# Reading an Interface One Swap at a Time: A Minibinder on a DinB-like Domain

The target is a DinB-like domain-containing protein, and the sequence shown may be one domain of it.

Target sequence: MTKEIEHLLQAFEEWALFVKTMIHLQERIWNSSLEEGKWTMKSIVSHVMLWDRYFYKEAIEKITLKQPVTLKHMNFEEFNRKAIEFGNRTETSEIVNKAITYRHKIMNDIRGLSEEQLHQTYLDAEGNVFYIPQYLKDFIWHDQHHMEPLKTYLESLEA

Starting minibinder: NSEDAAEAAEELLKILKDPDVDPDEIYRAYKKVLQFALDNGDEELFEELEAARGEVMARMYGV

This is the structural model for those sequences.
């Protein structure tokens, strides 16, 4: 495993570590919005978790099993809306457990891949590329996009 | 080829400037640039993907 992938996996883990720091927050805080009209903390974690579950099941797990990746066209707005709805109807402990579990499943599977598998270009059924280093970089950015406002919000509550 | 790669990168930038473009079109344009970067080993295209990442990810996955 290259130093680049090791560095990316360390950064990719930061989201799971952050979620763990929130396990014991009051349910009132989990159900609160960062700002009026914004998603709740719970919905944000559900949103990241369900994208992790999707990429685990349709890409990373498939690569580990030496099967074709099954990523497909989807309506991203509808996916995100369903992720918010899942968060709203699901116990916080379940969402947290799944968020941590799927993130670690992705990381552990990637750690077990050969150098060839790590740097291979995979094609989904629609001819779109999946490339593990780019996937990691993209979702590290996405994690930071959500994690920074969450950190700021939580700090504001401690004041 | 390098002309096609440059055209793909320009198309992605054009699409990102249009707020009404369907996120699915953004996704496909981003993946097309990635494919050219991988096929050609083109470090400049990887840098362009890095520069575009925030806008692409925000419009597709962030809200």
């Amino acid at each position: 495993m290259t130093k680049e992938i090791e560095h990316l996996l360390q950064a990719f883990e930061e989201w799971a570590l952050f979620v763990k720091t929130m396990i014991h927050l009051q349910e009132r805080i989990w159900n609160s919005s960062l700002e009026e009209g914004k998603w709740t903390m719970k919905s944000i974690v559900s949103h990241v978790m369900l994208w992790d579950r999707y990429f685990y099941k349709e890409a990373i797990e498939k690569i580990t099993l030496k099967q074709p990746v099954t990523l497909k066209h989807m309506n991203f707005e509808e996916f995100n809306r369903k992720a918010i709805e899942f968060g709203n109807r699901t116990e916080t402990s379940e969402i947290v457990n799944k968020a941590i579990t799927y993130r670690h499943k992705i990381m552990n599977d990637i750690r077990g891949l050969s150098e060839e598998q790590l740097h291979q270009t995979y094609l989904d059924a629609e001819g779109n590329v999946f490339y593990i280093p780019q996937y990691l970089k993209d979702f590290i950015w996405h994690d930071q996009h959500h994690m920074e406002p969450l950190k700021t919000y939580l700090e504001s509550l401690e004041a | 080829n390098s002309e096609d790669a440059a055209e793909a990168a320009e198309e992605l930038l054009k699409i990102l400037k249009d707020p009404d473009v369907d996120p699915d079109e953004i996704y496909r344009a981003y993946k097309k640039v990635l494919q050219f970067a991988l096929d050609n080993g083109d470090e400049e295209l990887f840098e362009e993907l890095e520069a575009a990442r925030g806008e692409v990810m925000a419009r597709m996955y962030g809200v």

All structures and outcomes here are computed, not measured: the effects on binding are plausible, but they remain predictions.

## The end of helix 3 and the tail

Trial 1 is the swap Y61I, near the end of the binder's helix 3. In the starting design, which is the first incumbent, Y61 packs against the target's W51, F76, F139 and H142, and its backbone hydrogen-bonds to the target's H47. The swap replaces a large aromatic side chain with a smaller, branched aliphatic one.

With I61 the design is predicted to bind far worse, so Y61 stays. Of the old packing partners, only H142 remains in contact, and the backbone hydrogen bond moves to the target's N80. The likely reason is that isoleucine is too small, and lacks the aromatic ring, to fill a pocket lined with aromatic residues.

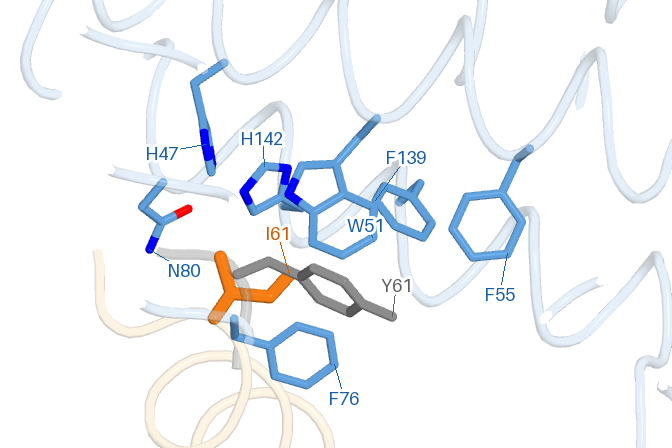
Y61I, with the old side chain in gray, the new one in orange and target residues including W51, F76, F139 and H142 in blue. Only one of the repeated predictions is pictured each time, with dashes for its possible hydrogen bonds; only those that persist from model to model count as bonds in the text.

Trial 2 moves to the last residue of the chain with V63D. The binder's V63 sits in the loop after helix 3, where it only grazes the target's W39. The swap trades a small hydrophobic side chain for a negatively charged one.

The variant is predicted to bind about as well as the incumbent, which is kept. D63 makes only light contact with W39, H145 and H146 on the target. A position with so little contact probably has little to lose, even when its charge changes.

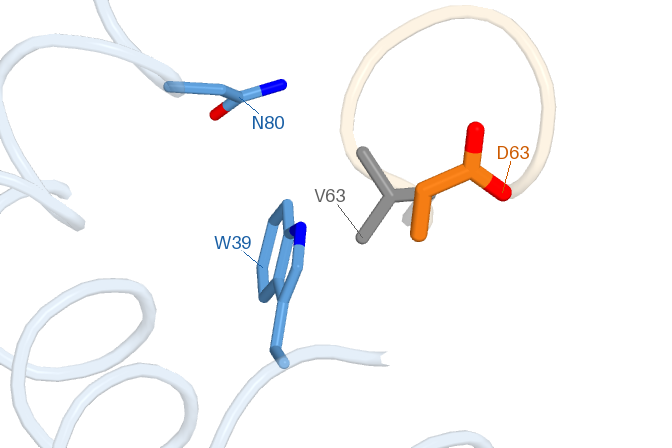
V63D at the binder's C-terminus, with the target's W39 and N80.

## Along helix 2

Trial 3 is E25A, in the first turn of the binder's helix 2. E25 has no steady contact with the target, and the swap removes its charge and most of its side chain.

Predicted binding is about the same, and the incumbent does not change. A25 touches nothing on the target either. The neighboring Y27 and R28 now pack on the target's H73, and L38 picks up V129, but these shifts bring no predicted gain.

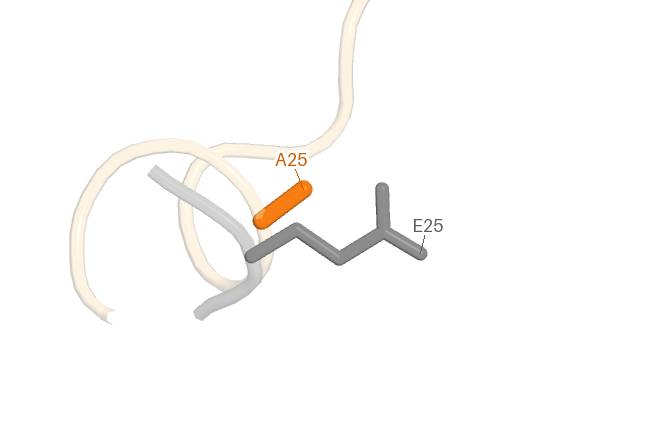
E25A on the binder's helix 2, where no target residue is close enough to be drawn.

Trial 4 is Y30F, further along the same helix. The binder's Y30 hydrogen-bonds to the target's Q134 and D138 and also packs on D138. Phenylalanine keeps the ring but drops the hydroxyl group.

This variant is predicted to bind far worse, and Y30 is retained. F30 still packs on Q134, but both hydrogen bonds and the contact with D138 are gone. The missing polar group is the likely cause, since the ring itself is preserved.

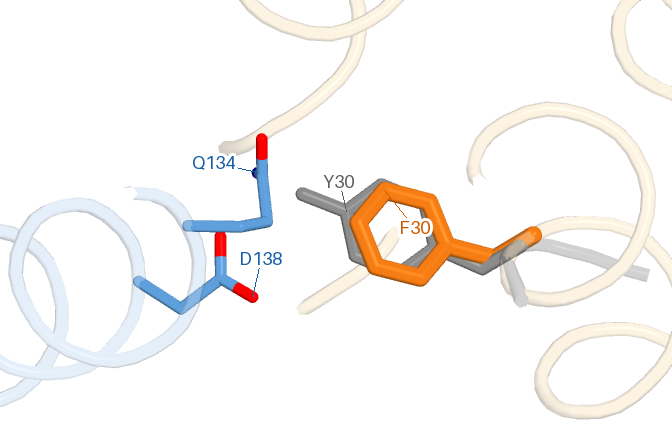
Y30F, with the target's Q134 and D138.

## Two loops and the outer face of helix 3

Trial 5 combines three swaps, D22E/G41N/A58K. In the incumbent, D22 and G41 lie in loops and have no steady contact with the target. A58, on the binder's helix 3, lightly touches the target's W141.

The triple variant is predicted to bind better and becomes the new incumbent, so E22, N41 and K58 are all carried forward. E22 and N41 still make no steady contact, while K58 packs on the target's W141 and H145. The longer lysine side chain may help by covering more of that surface, but the three swaps arrive together and no variant separates them.

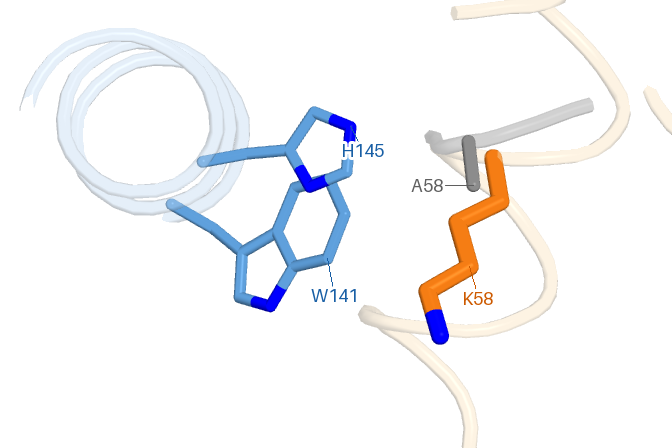
A58K on the binder's helix 3, with the target's W141 and H145.

## The polar center and the aromatic pocket

Trial 6 combines Y30E/R53K/Y61F. In the new incumbent, Y30 keeps its hydrogen bonds to the target's Q134 and D138. R53, on helix 3, forms a salt bridge with D138 and packs on K137, D138 and W141. Y61 packs on W51, F139 and H142, with its backbone now hydrogen-bonded to N80.

Together the swaps are predicted to make binding far worse, and none is kept. K53 preserves the salt bridge and F61 preserves the listed contacts of Y61. E30, however, places a negative charge near the target's D138, and like charges repel. That is a plausible contributor, though this trial alone cannot assign the blame.

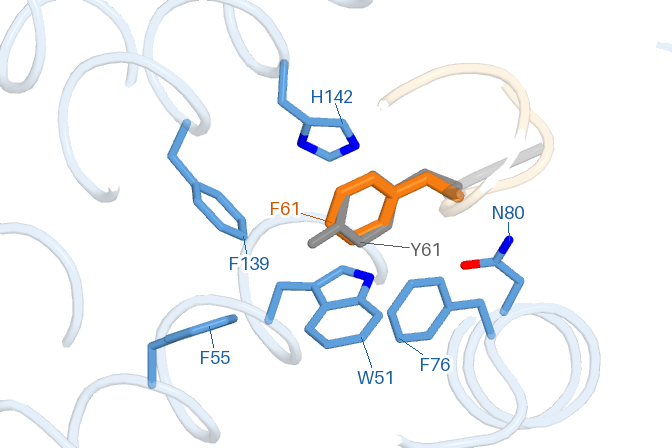
Y61F, with target residues including W51, N80, F139 and H142.

Trial 7 tests Y30E by itself on the same incumbent. The residue being replaced is again the tyrosine that hydrogen-bonds to the target's Q134 and D138.

The single swap is also predicted to bind far worse, and Y30 stays. Here E30 forms a salt bridge with the target's K137, yet this does not make up for what is lost. As in trial 6, the binder's K31 also loses its hydrogen bond to the backbone of V129. Losing tyrosine's bonds to Q134 and D138 is the simplest explanation, and it agrees with the result for Y30F.

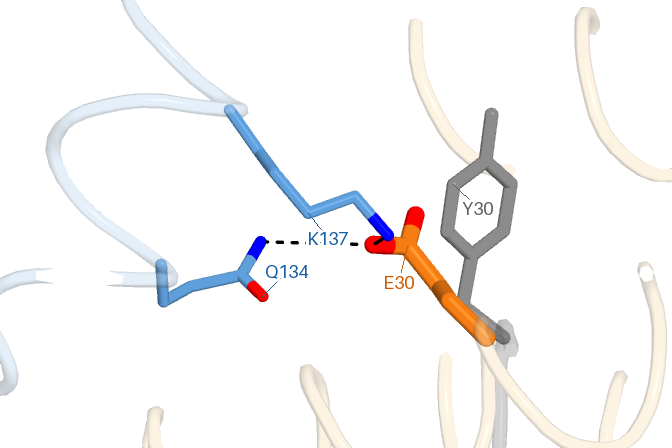
Y30E, with the old binder laid onto the new pose and the target's Q134 and K137 drawn.

Trial 8 is M60Q, near the end of the binder's helix 3. M60 packs on the target's F76. Glutamine is of similar length, but it is polar.

The variant is predicted to bind far worse, so the incumbent keeps M60. Q60 still packs on F76, which means the contact list alone does not explain the drop. A likely reason is that a polar side chain is a poorer match than a hydrophobic one for an aromatic ring.

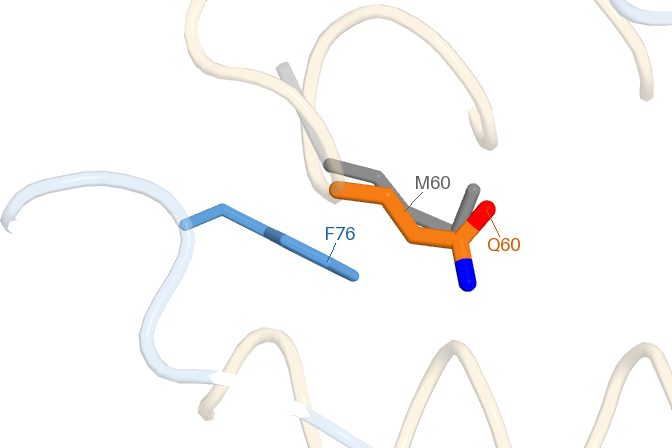
M60Q, with the target's F76.

## Helix 2 against V129 and Q134

Trial 9 is L34E, in the middle of the binder's helix 2. L34 packs on the target's V129 and Q134. The swap puts a negative charge where there was a hydrophobic side chain.

Predicted binding is about the same, and L34 remains in the incumbent. E34 keeps both packing contacts but sits near D138, another negative charge. Nearby, Y30 loses its hydrogen bond to Q134 while R53 gains one to the same residue. These gains and losses may offset each other, though the contacts do not settle the matter.

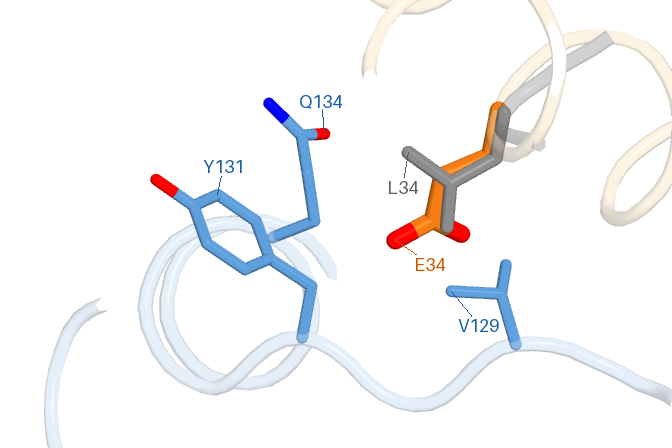
L34E, with the target's V129, Y131 and Q134.

Trial 10 is L34F at the same position. The incumbent leucine again packs on V129 and Q134, and the swap keeps the side chain hydrophobic while making it larger and aromatic.

This one is predicted to bind far worse, and the incumbent stands. F34 reaches the target's Y131 and still touches Q134, but it gives up V129, and the binder's M57 loses H142. The bulkier ring probably fits this spot less well than leucine does.

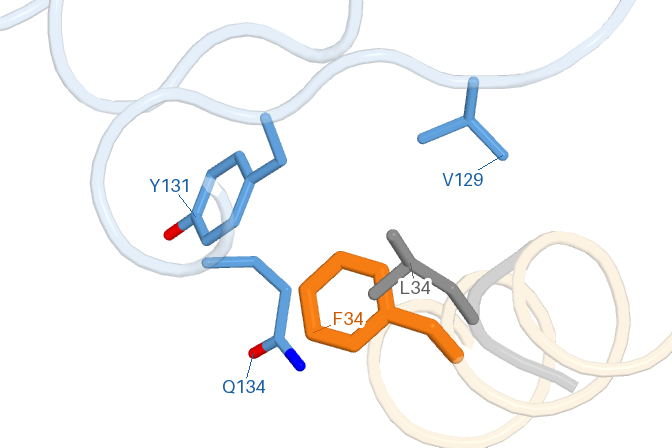
L34F, with the target's V129, Y131 and Q134.

Trial 11 combines L34Q/Q35Y/R53Y. On helix 2, L34 packs on the target's V129 and Q134, and its neighbor Q35 packs on V129. On helix 3, R53 holds its salt bridge with D138 and packs on K137, D138 and W141.

The combination is predicted to bind far worse, and all three original residues stay. Q34 keeps its contacts, and Y35 adds L123. Y53 hydrogen-bonds to D138 and to the backbone of K137 and D138, but it has no positive charge with which to form the salt bridge. That loss may matter, although the swaps cannot be told apart.

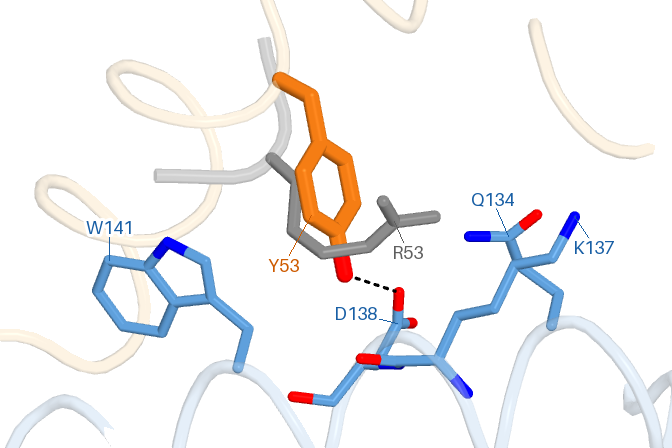
R53Y, with the target's Q134, K137, D138 and W141.

Trial 12 combines P23W/Y30W/V63I. P23, at the start of helix 2, lightly touches the target's F76. Y30 makes its usual hydrogen bonds to Q134 and D138. V63 now packs on W39, H145 and H146.

The variant is predicted to bind far worse, and the incumbent is unchanged. W23 gains broad packing on H73, M74, N75 and F76, while I63 keeps only H145. W30 barely meets Q134 and D138 and makes neither hydrogen bond. That fits the pattern at position 30, but the other two swaps may contribute.

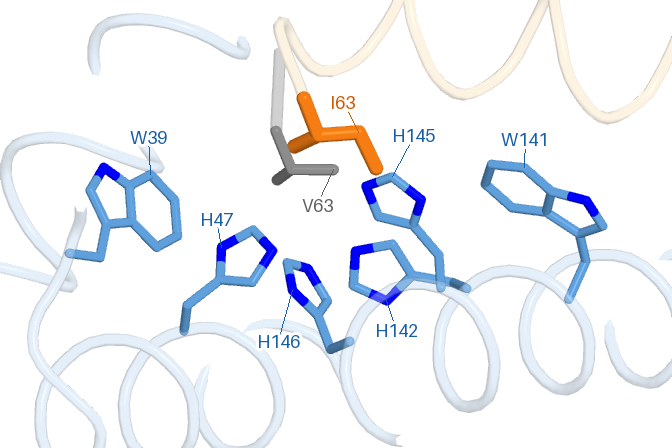
V63I, with target residues including W39, H145 and H146.

Trial 13 combines L34F/L38F/R53M. L34 packs on V129 and Q134, L38 packs on V129 and Y131, and R53 contributes its salt bridge with D138 and packing around it. The swaps enlarge two leucines and replace the arginine with an uncharged side chain.

The result is predicted to bind far worse, and nothing is carried forward. The model does not settle on a trustworthy placement of this binder, so its new contacts cannot be read. L34F is already unfavorable alone; what L38F and R53M add is unknown.

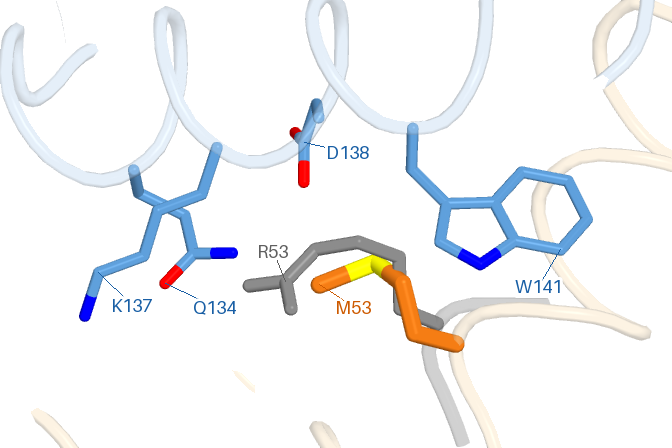
R53M, with the target's Q134, K137, D138 and W141.

## Helix 3 against F76

Trial 14 returns to position 60 with M60I. The incumbent M60 packs on the target's F76, and isoleucine is also hydrophobic, but branched and more compact.

The variant is predicted to bind better, and I60 joins the new incumbent. I60 still packs on F76, and its backbone hydrogen-bonds to N80. The backbone of Y61 shifts its own hydrogen bond from N80 to H47, while M57 loses H142. Keeping a hydrophobic side chain against F76 is consistent with both this result and that of M60Q; why isoleucine surpasses methionine is less clear.

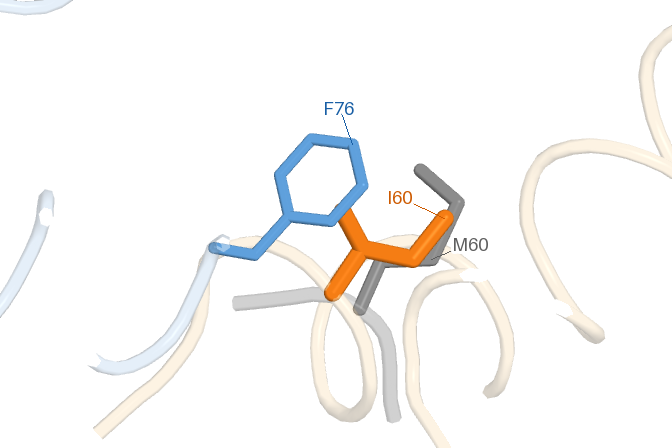
M60I, with the target's F76.

## Charged positions on both helices

Trial 15 combines K31Q/R53E/K58M. In the incumbent, K31 packs on the target's N128 and V129 and hydrogen-bonds to the backbone of V129. R53 forms the salt bridge with D138, and K58 packs on W141 and H145.

This set is predicted to bind far worse, and all three residues stay. Q31 keeps only N128, and M58 keeps both of its partners. E53 puts a negative charge beside D138, so repulsion in place of attraction is a likely contributor, but the trial does not isolate it.

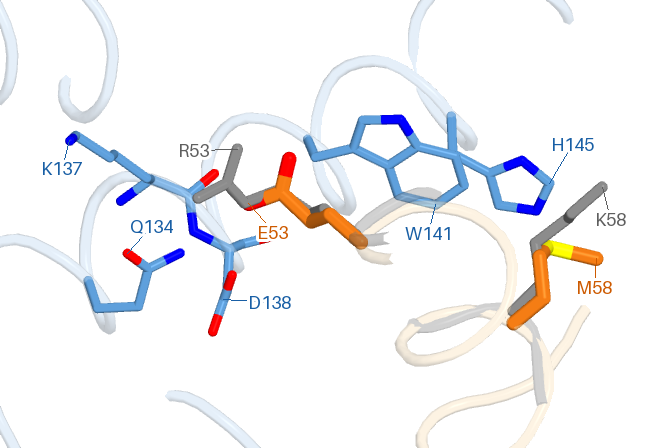
R53E and K58M, with target residues including D138, W141 and H145.

Trial 16 combines N1S/I15L/F46M. None of these binder residues has a steady target contact: N1 is in the opening loop, I15 on helix 1 and F46 on helix 3.

Predicted binding is about the same, and the incumbent is kept. M46 now lightly touches Q134, while the other two remain clear of the target. Small changes elsewhere, including the loss of the hydrogen bond from the backbone of I60 to N80, come with no clear net effect.

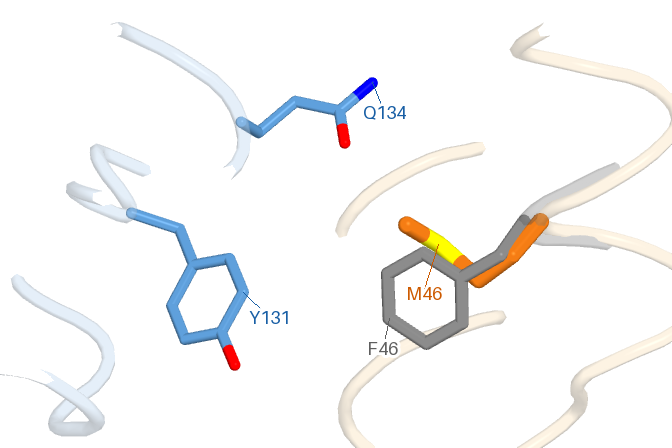
F46M, with the target's Y131 and Q134.

Trial 17 combines L34K/Q35K/F46H. L34 packs on V129 and Q134, Q35 packs on V129, and F46 has no steady contact. Two of the swaps add positive charge to the face of helix 2 that meets the target.

The variant is predicted to bind far worse, and the incumbent holds. K34 adds Y131 and K35 adds L123, so more packing does not mean better predicted binding here. Placing charged side chains against hydrophobic V129 may be costly, but the three swaps are not separated.

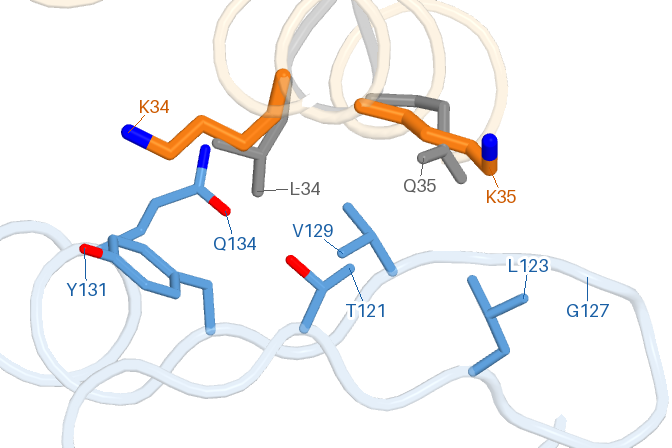
L34K and Q35K, with target residues including L123, V129, Y131 and Q134.

Trial 18 is E48K, on the binder's helix 3. E48 has no steady contact with the target, and the swap reverses its charge.

Predicted binding is about the same, and E48 stays. K48 touches nothing on the target either, which fits the small effect.

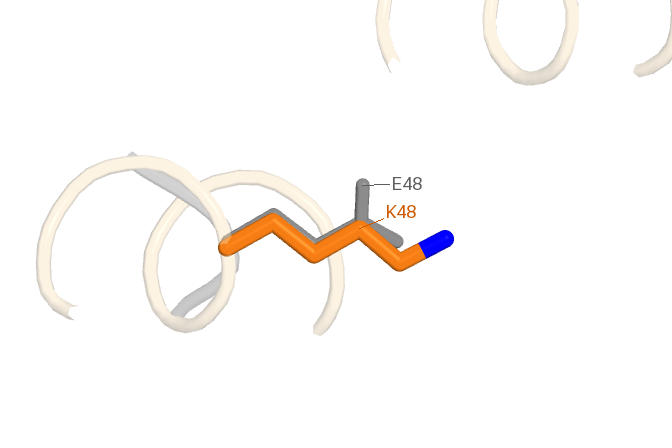
E48K on the binder's helix 3, where no target residue is close enough to be drawn.

The overall best is therefore the incumbent from trial 14, which carries D22E/G41N/A58K/M60I and is predicted to bind far better than the starting design.

Final design: NSEDAAEAAEELLKILKDPDVEPDEIYRAYKKVLQFALDNNDEELFEELEAARGEVMKRIYGV

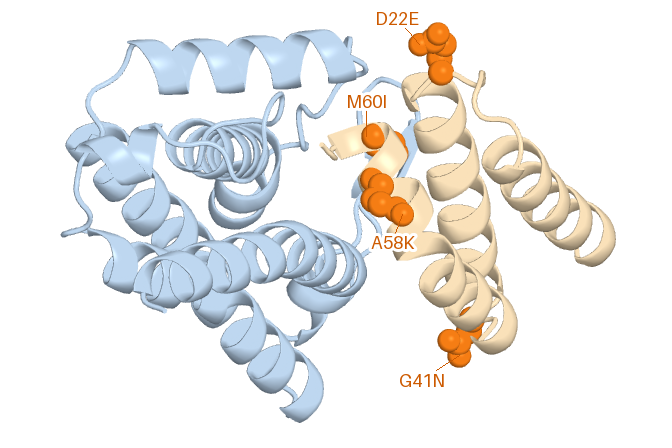
The whole final complex, with the target in pale blue, the binder in pale orange and the side chains that differ from the start as orange spheres.

## What this target wants from a binder

The predictions favor a large aromatic side chain at position 61, set among the target's W51, F55, F76, F139 and H142. Isoleucine is too little there; phenylalanine remains unresolved, because it was tried only alongside the harmful Y30E.

At position 30 they favor tyrosine, whose ring and hydrogen bonds serve Q134 and D138 together. Neither phenylalanine nor glutamate replaces it, and tryptophan appears only in a losing combination.

Position 60 calls for a hydrophobic side chain against F76, with isoleucine preferred to methionine and glutamine best avoided.

At position 34, leucine is a sound choice beside V129 and Q134. Phenylalanine is unfavorable, while glutamate is tolerated, so the site does not simply reject charge.

A positive charge at position 53 suits D138, and K31 suits the backbone of V129. Both lessons are tentative, since these residues were changed only in combinations. The same caution applies to K58, whose packing on W141 and H145 arrives with two other swaps.

Positions 25 and 48, away from the target, tolerate the single swaps tried, and the tail at 63 accepts aspartate. The predictions thus favor protecting the aromatic pocket and the polar center around D138 first, and judging a new contact by what it displaces.